The target is a bacterial toxin of the RelE/StbE family, an mRNA interferase from a type II toxin-antitoxin system. Its site is largely helical, mixing charged side chains with hydrophobic ones, and the binder is an antibody Fv.

Target sequence: MWQVLFTEKSEQEIKSSIKKGDISEDDMRVISIWIKQVKKHGPESLGQNSNWNDHALDRQWSGHRASNYSFNGRIIYRVDGKKIIVKVVRITPDHDYS

Starting Fv: VH: EVQLQQSGAELVRPGALVKLSCKASGFTDTRFYIHWVKQRPEQGLEWIGRIYLKNGDTIYDPKFQGKASITADTSSNTAYLQLSSLTSEDTAVYYCARFWSYTIDDLEDYWGQGTSVTVSS VL: DIQMTQSPASLSVSVGETVTITCRASENVGIGFAWYQQKQGKSPQLLVYAANMLADGVPSRFSGSGSGTQYSLKINSLQSEDFGNYYCQHESGSRPSTFGGGTKLEIK

Co-folded model of the target and the binder:
């Protein structure tokens, strides 16, 4: 069974973004669907649905992947065994994932 | 048990007004919409509108503006659909539903059992 | 509002056949796309959400696919319990939800 784990920073980022309104209710719905999909079917299932725009990252994010939860919203994660470690959840206007 | 329970069947005359209810029970998170969907005999599903239970915000399909009024009672977690100036075109089964949850823990779809409204002269 | 054009309107098929139902949206729908099944006299039931995710308890002979404006529901090896009506849906929470016109699936 797949586990989805959020780093302390990504958890705080989500909570802060919800309080500020930077993550909308629609966005939370999409993020929740993403979590359920990867828990149930694993991260490779994301590539079967091009709506996620799931892809490998390179350079400083080598070994990580990104999925879209909105036009500008990104989930950056890596796979470690049967665990999915979510590092970043936020709006980025470009591929700046710092 | 998480469920949406709808009020019973209505037999009404043309020109009358009817108010249908949809009680949400067993939900621990009220951050969701209750949707109303119409289905005429042997016809497809028509979305009427929805209400956000927490604050009462509504959106309607333009076809139902002036026909339908959606309200909620947050203290009882009950949504209502009021239909006015009834005609034979309003004869249908009316469903309430919660489409896919916004919470991380619940991505389930819930539908009421439907309420039959018959408009008879 | 997003308009959902579903085809075909009806199909008459035999048990064991494979069927495909299609739905075209007037604009991109993406993760907000779903499929419903409705048996006579019953409430609609979610089959597929987020374009390709099977709802809990849905047999694996059902599959959804598509992105952007074009989506399909496929039923492999049709069973007698699969006939009924099928509807595509757009749902985003912040916008009006819409259903396709439906597809009546009948056993030949």
């Amino acid at each position: 069974m797949w586990q989805v784990l959020f780093t302390e920073k990504s958890e705080q980022e989500i909570k802060s973004s919800i309080k500020k309104g930077d993550i909308s209710e629609d966005d939370m719905r999409v993020i929740s669907i993403w979590i359920k999909q990867v828990k149930k079917h694993g991260p490779e299932s994301l590539g079967q649905n091009s709506n996620w725009n799931d892809h490998a990252l390179d350079r400083q994010w080598s070994g990580h992947r990104a999925s879209n939860y909105s036009f500008n919203g990104r989930i950056i994660y890596r796979v470690d065994g049967k665990k999915i470690i979510v590092k970043v959840v936020r709006i980025t206007p470009d591929h700046d994932y710092s | 048990e998480v469920q949406l329970q709808q009020s019973g069947a209505e037999l009404v005359r043309p020109g009358a007004l009817v108010k249908l209810s949809c009680k949400a029970s067993g939900f621990t998170d009220t951050r969701f919409y209750i949707h109303w969907v119409k289905q005429r005999p042997e016809q497809g599903l028509e979305w009427i509108g929805r209400i956000y239970l927490k604050n009462g915000d509504t959106i309607y399909d333009p076809k139902f503006q002036g026909k339908a009024s959606i309200t909620a009672d947050t203290s009882s977690n009950t949504a209502y659909l009021q239909l006015s100036s009834l005609t034979s075109e309003d004869t249908a089964v009316y469903y309430c539903a919660r489409f896919w949850s916004y919470t991380i823990d619940d991505l389930e779809d819930y539908w009421g059992q439907g309420t039959s409204v018959t408009v008879s002269s | 509002d997003i308009q959902m054009t579903q085809s075909p309107a009806s199909l008459s098929v035999s048990v064991g056949e494979t069927v495909t139902i299609t739905c075209r949206a007037s604009e991109n729908v993406g993760i907000g796309f779903a499929w419903y099944q409705q048996k006579q006299g019953k409430s609609p039931q979610l089959l597929v959400y987020a374009a390709n995710m099977l709802a809990d308890g849905v047999p694996s002979r059902f599959s959804g696919s598509g992105s952007g404006t074009q989506y399909s529901l496929k039923i492999n090896s049709l069973q007698s319990e699969d006939f009924g009506n099928y509807y595509c849906q757009h749902e985003s929470g912040s916008r009006p939800s819409t259903f396709g016109g439906g597809t009546k699936l009948e056993i030949k």

Every structure and every change in binding here is a computer prediction, not a measurement. Numbering runs sequentially along each chain rather than following an antibody scheme. Binder residues are marked heavy or light, and unmarked ones are the target's. Each round edits the baseline, the best design so far.

Q: Light Ile31, in CDR-L1, rests against Val30, Ile33, Asn51 and Trp52. What does light I31F do?

A: Predicted affinity is about the same, so the baseline stays. The ring keeps those neighbors except Ile33, which light Ala50 picks up, while hydrogen bonds to Asn49 disappear. The gains and losses may simply cancel.

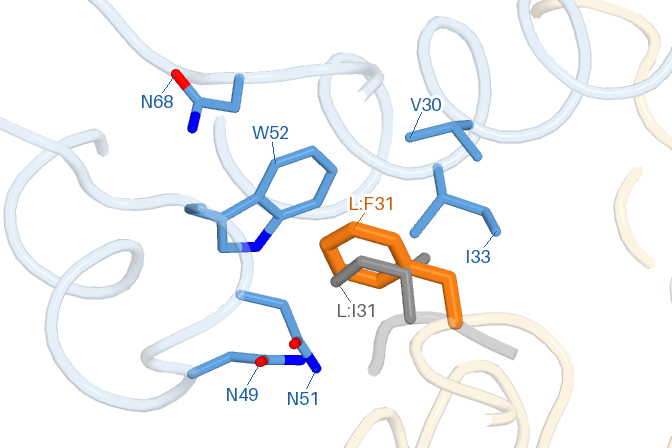
Light I31F near Val30, Asn51 and Trp52, with the old side chain gray, the new one orange and the target blue. Here and below, any dashes link polar atoms that lie close in one sampled model; some don't hold up in repeat predictions, and the text doesn't count them.

Q: What about heavy T103I with light Y49W, A50D and N52R? Heavy Thr103 has no steady partner, light Tyr49 grazes Ile33 and Lys36, and light Ala50 and Asn52 hydrogen-bond to Asn49.

A: This is a far poorer predicted binder, with no reliable placement on the target. Larger side chains may crowd CDR-L2, but no single edit can be blamed.

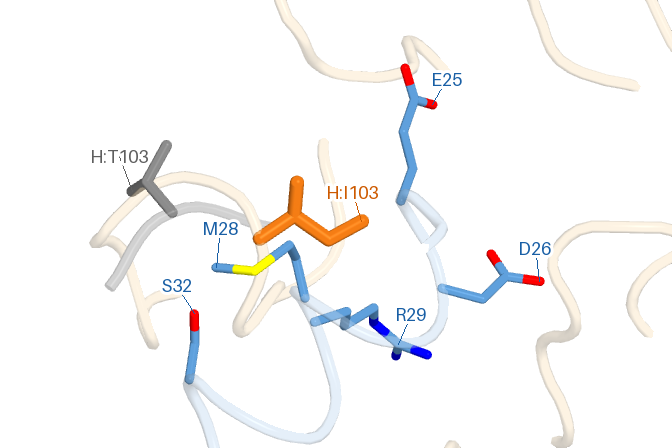
Heavy T103I, overlaid on the baseline's pose, near Met28, Arg29 and Ser32.

Q: Light Gly93, in CDR-L3, only brushes Asp26 and Arg29. How does light G93Y fare?

A: Predicted affinity rises sharply, making this the baseline. The tyrosine lies against Glu25 and Arg29, and its backbone hydrogen-bonds to Asp26. Nearby, light Glu91 gains a salt bridge to Arg29 and light Ser92 a hydrogen bond to Asp26. Charged side chains have hydrocarbon stems, and the ring probably covers surface that glycine left bare.

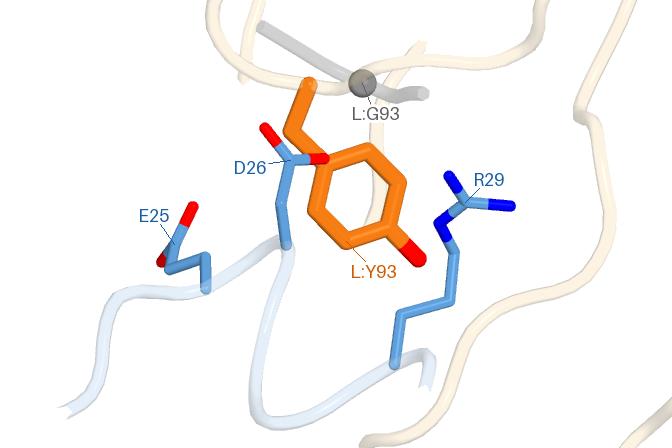
Light G93Y beside Glu25, Asp26 and Arg29.

Q: The next round combines heavy Y102I and L107M with light Y93Q and S94D. Both tyrosines touch Glu25 and Arg29, heavy Leu107 meets Lys36, and light Ser94 hydrogen-bonds to Asp26. What happens?

A: The calculation strongly disfavors the set and finds no convincing complex. Losing the rings around Arg29 is a plausible cause, as is placing an acid beside Asp26.

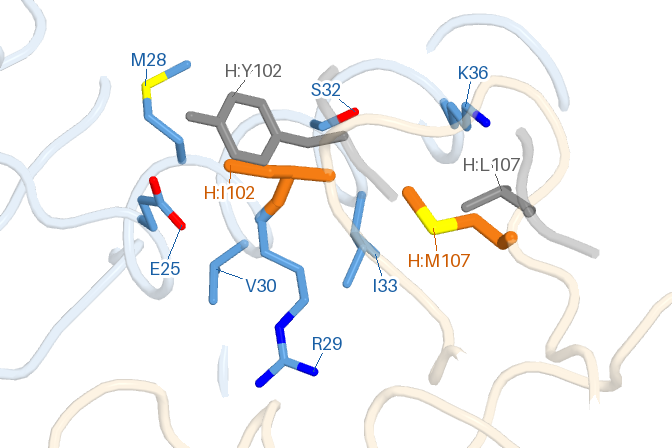
Heavy Y102I and L107M along the stretch from Glu25 to Lys36.

Q: In CDR-L3, light Glu91 pairs with Arg29, light Ser92 bonds to Asp26, and light Tyr93 covers Glu25 and Arg29. What comes of light E91D, S92T and Y93E?

A: The variant is predicted to bind far more weakly, and its position is uncertain. Swapping a ring for a carboxylate near Glu25 and Asp26 could both remove packing and add repulsion.

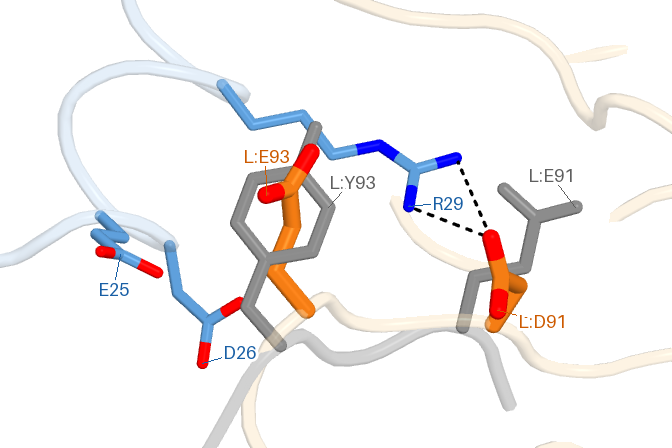
Light Y93E and E91D near Glu25, Asp26 and Arg29.

Q: How do heavy D105G, D106E and E108L work with light I31H? Of these CDR-H3 acids, only heavy Asp105 has a steady partner, Lys36, while light Ile31 sits on the patch around Val30.

A: They are expected to hurt. The glycine gives up the salt bridge, heavy Glu106 only skims Lys36, and the leucine finds no partner. The histidine keeps Val30, Asn51 and Trp52 but misses Ile33. Less negative charge near Lys36 may be the cost.

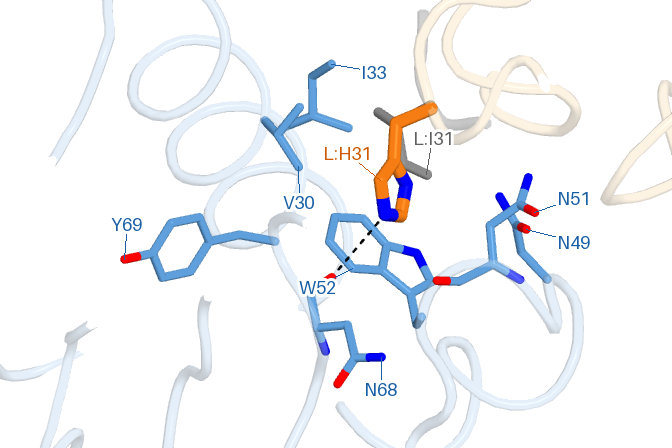
Light I31H among Val30, Ile33, Asn51 and Trp52.

Q: Heavy Tyr102 touches Glu25, Met28 and Arg29, light Ile31 touches Val30 and Trp52, and light Ser94 bonds to Asp26. What follows from heavy Y102K with light I31D and S94K?

A: Predicted affinity falls steeply, and no trustworthy arrangement emerges. Charges replacing hydrophobic packing likely contribute, since burying a charge means stripping away its water.

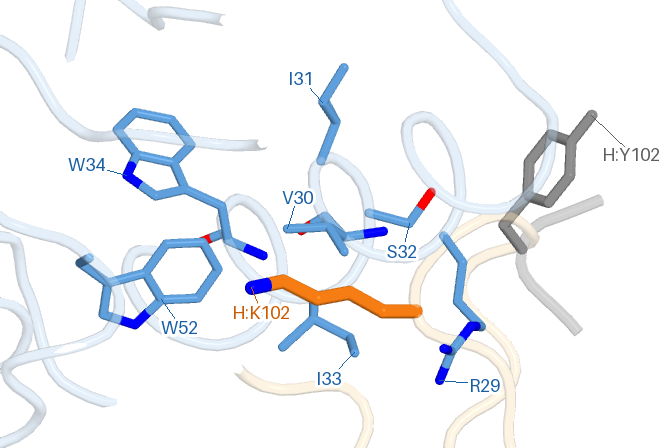
Heavy Y102K, overlaid on the baseline's pose, with Arg29, Ser32 and Ile33.

Q: Light Gly32, in CDR-L1, hardly reaches Arg29. What is the effect of light G32F?

A: The calculation sees little difference, and the baseline stands. The ring settles against Asp26, Arg29 and Val30, but light Ile31 loses Ile33 and light Ser92 loses its bond to Asp26. There seems to be room here, at some cost to the neighbors.

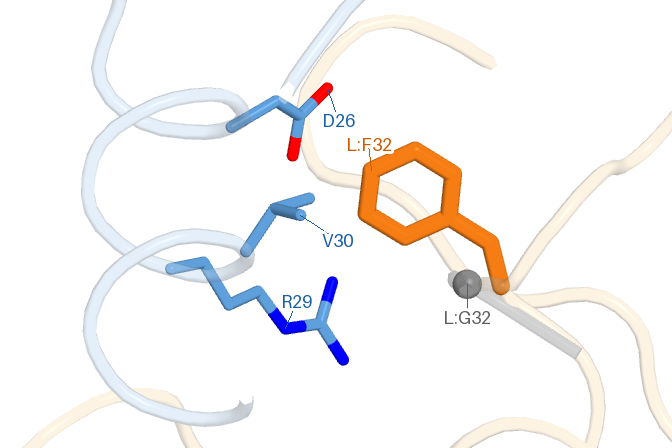
Light G32F next to Asp26, Arg29 and Val30.

Q: What about light G32A, Y49G and S92R? The glycine grazes Arg29, the framework tyrosine grazes Ile33 and Lys36, and the serine bonds to Asp26.

A: These are expected to hurt badly, and no dependable pose is found. Removing the tyrosine might leave a cavity, and the arginine might repel Arg29.

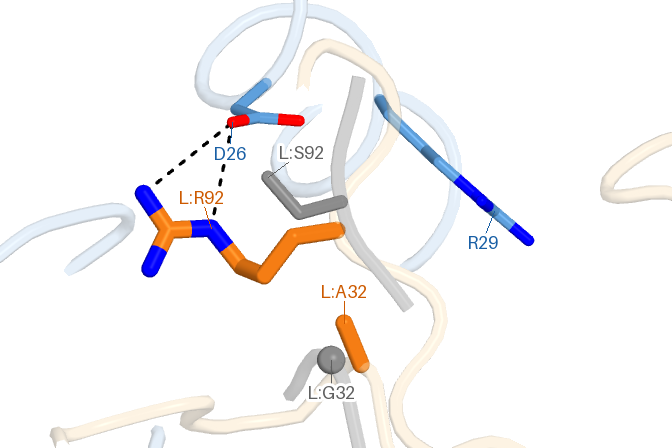
Light S92R and G32A near Asp26 and Arg29.

Q: Heavy Leu107, in CDR-H3, leans on Lys36. How does heavy L107F compare?

A: It is a poorer predicted binder. The phenylalanine keeps Lys36 and adds Ser32, so the contacts don't explain the drop. Touching more of the target is no guarantee of a better design.

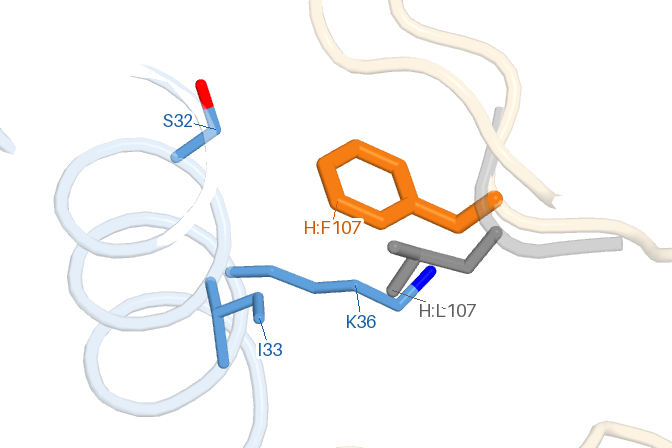
Heavy L107F with Ser32, Ile33 and Lys36.

Q: Light Tyr49 skims Ile33 and Lys36, light Asn52 bonds to Asn49 and the Gln48 backbone, and light Ser94 bonds to Asp26. What do light Y49Q, N52T and S94H bring?

A: The calculation heavily disfavors them and cannot place the Fv with confidence. Hydrogen bonds depend on reach and angle, so other polar side chains may not substitute, though the culprit is unclear.

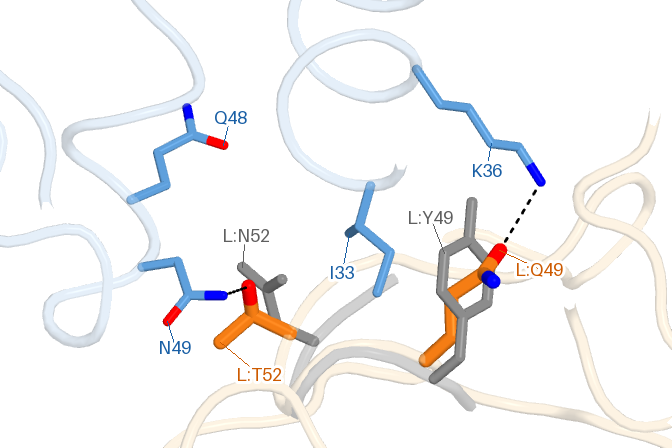
Light N52T and Y49Q near Ile33, Lys36, Gln48 and Asn49.

Q: This round joins light I31F, G32F, E91D and Y93F. The isoleucine sits on the Val30 patch, while the other three touch Arg29, the glycine only faintly. How does the combination fare?

A: It is predicted to bind more tightly and becomes the baseline. Light Phe31 and Phe32 flank Val30, light Asp91 keeps the Arg29 salt bridge and adds a backbone hydrogen bond, and light Phe93 lies across Glu25, Asp26 and Arg29. Neither CDR-L1 edit helped alone, so the gain may come from CDR-L3 or from the edits fitting together. Light E91D was also in round 5, which suggests the trouble there lay with its companions.

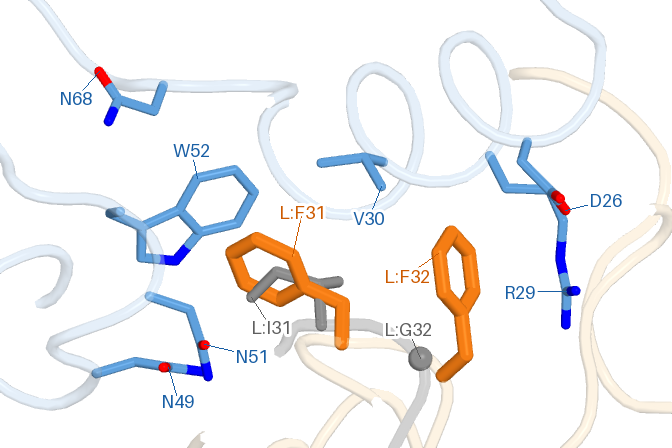
Light I31F and G32F beside Asp26, Arg29, Val30 and Trp52.

Q: Heavy Tyr52, in CDR-H2, has no steady contact, heavy Thr103 brushes Ser32, and light Phe93 covers Glu25, Asp26 and Arg29. What happens with heavy Y52K and T103D plus light F93Y?

A: Predicted affinity rises, and all three carry forward. Heavy Lys52 forms a salt bridge with Glu25, heavy Asp103 has no lasting partner, and light Tyr93 keeps the earlier ring's contacts. Heavy Tyr102 now hydrogen-bonds to Glu25 and heavy Glu108 pairs with Lys36, though light Ser94 lets go of Asp26. Better charge pairing is a likely reason, but no edit is isolated.

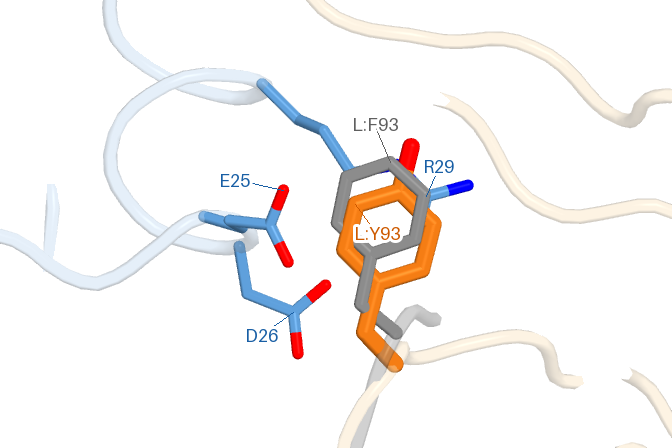
Light F93Y against Glu25, Asp26 and Arg29.

Q: What of heavy R31L and S101T with light F31Y and D56E? Heavy Arg31 grazes Glu25, heavy Ser101 grazes Arg29, light Phe31 meets Val30, Asn51 and Trp52, and light Asp56 pairs with Lys36 and Lys40.

A: The result is a much poorer predicted binder. Light Tyr31 adds a hydrogen bond to the Trp52 backbone and heavy Thr101 still grazes Arg29, but heavy Leu31 and light Glu56 hold nothing steadily. Lys36 also loses heavy Glu108 and light Tyr49. The unraveling around the target's lysines probably outweighs the new bond.

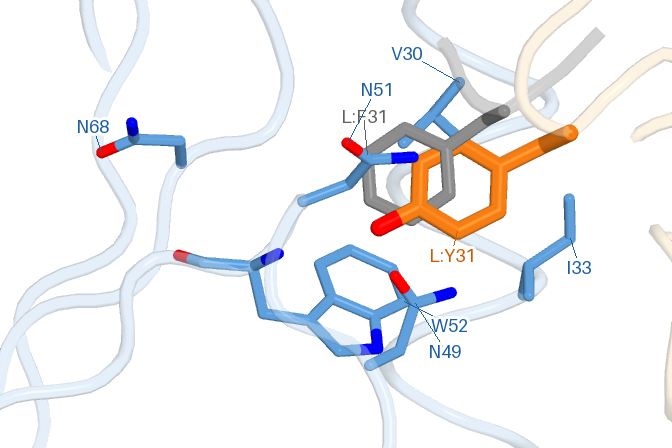
Light F31Y near Val30, Asn51 and Trp52.

Q: Heavy Lys52 pairs with Glu25, heavy Ser101 skims Arg29, heavy Ile104 lies on Ser32, Ile35 and Lys36, and light Asn52 bonds to Asn49. How do heavy K52Y, S101D and I104G fare with light N52S?

A: They are predicted to bind more weakly. Light Ser52 still holds Asn49, and heavy Asp101 makes no salt bridge with Arg29. Heavy Gly104 trades packing for a backbone bond to Lys36, and Glu25 loses both the lysine and heavy Tyr102. Either the lost packing or the looser hold on Glu25 could explain the decline.

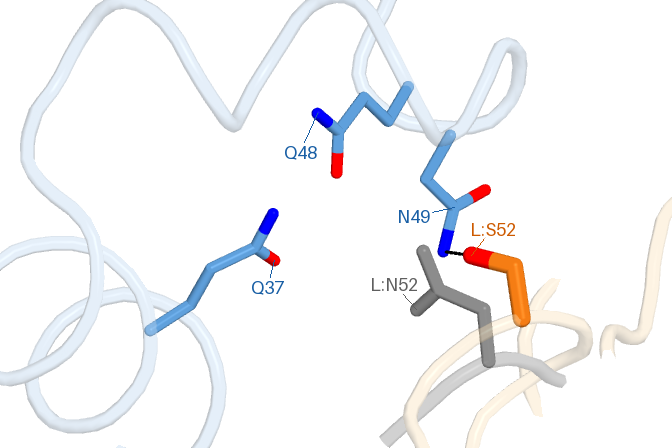
Light N52S near Gln37, Gln48 and Asn49.

The best design is the one from round 13, a far better predicted binder than the start, with a confidently modelled interface. It carries heavy Y52K and T103D and light I31F, G32F, E91D and G93Y.

Final Fv: VH: EVQLQQSGAELVRPGALVKLSCKASGFTDTRFYIHWVKQRPEQGLEWIGRIKLKNGDTIYDPKFQGKASITADTSSNTAYLQLSSLTSEDTAVYYCARFWSYDIDDLEDYWGQGTSVTVSS VL: DIQMTQSPASLSVSVGETVTITCRASENVGFFFAWYQQKQGKSPQLLVYAANMLADGVPSRFSGSGSGTQYSLKINSLQSEDFGNYYCQHDSYSRPSTFGGGTKLEIK

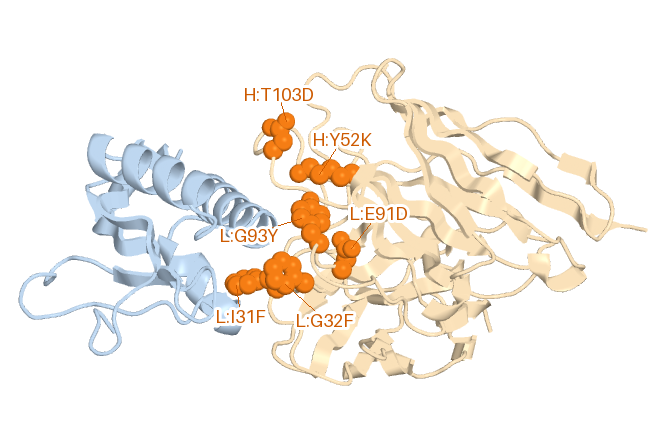
The final complex, with the target pale blue, the binder pale orange and side chains that differ from the start as orange spheres.

Against this target, the predictions favor aromatic rings over Glu25, Asp26 and Arg29. The clearest evidence is at light 93, where tyrosine alone brings a large predicted gain and phenylalanine also fits. Heavy Trp100 and Tyr102 share the work around Arg29. The best design also keeps hydrophobic side chains at light 31 and 32 around Val30, aliphatic ones at heavy 104 and 107 by Lys36, and hydrogen-bonding partners for Asn49 and Ser50 at light 52 and 67.

The calculations also appear to favor matched charges: lysine at heavy 52 for Glu25, an acid at light 91 for Arg29, and aspartate at light 56 and glutamate at heavy 108 for the Lys36 and Lys40 region. They disfavor phenylalanine at heavy 107. Judging from combined edits only, they also argue against trading packing residues for charged ones, putting acids beside Asp26, replacing light Tyr49 and lengthening light Asp56.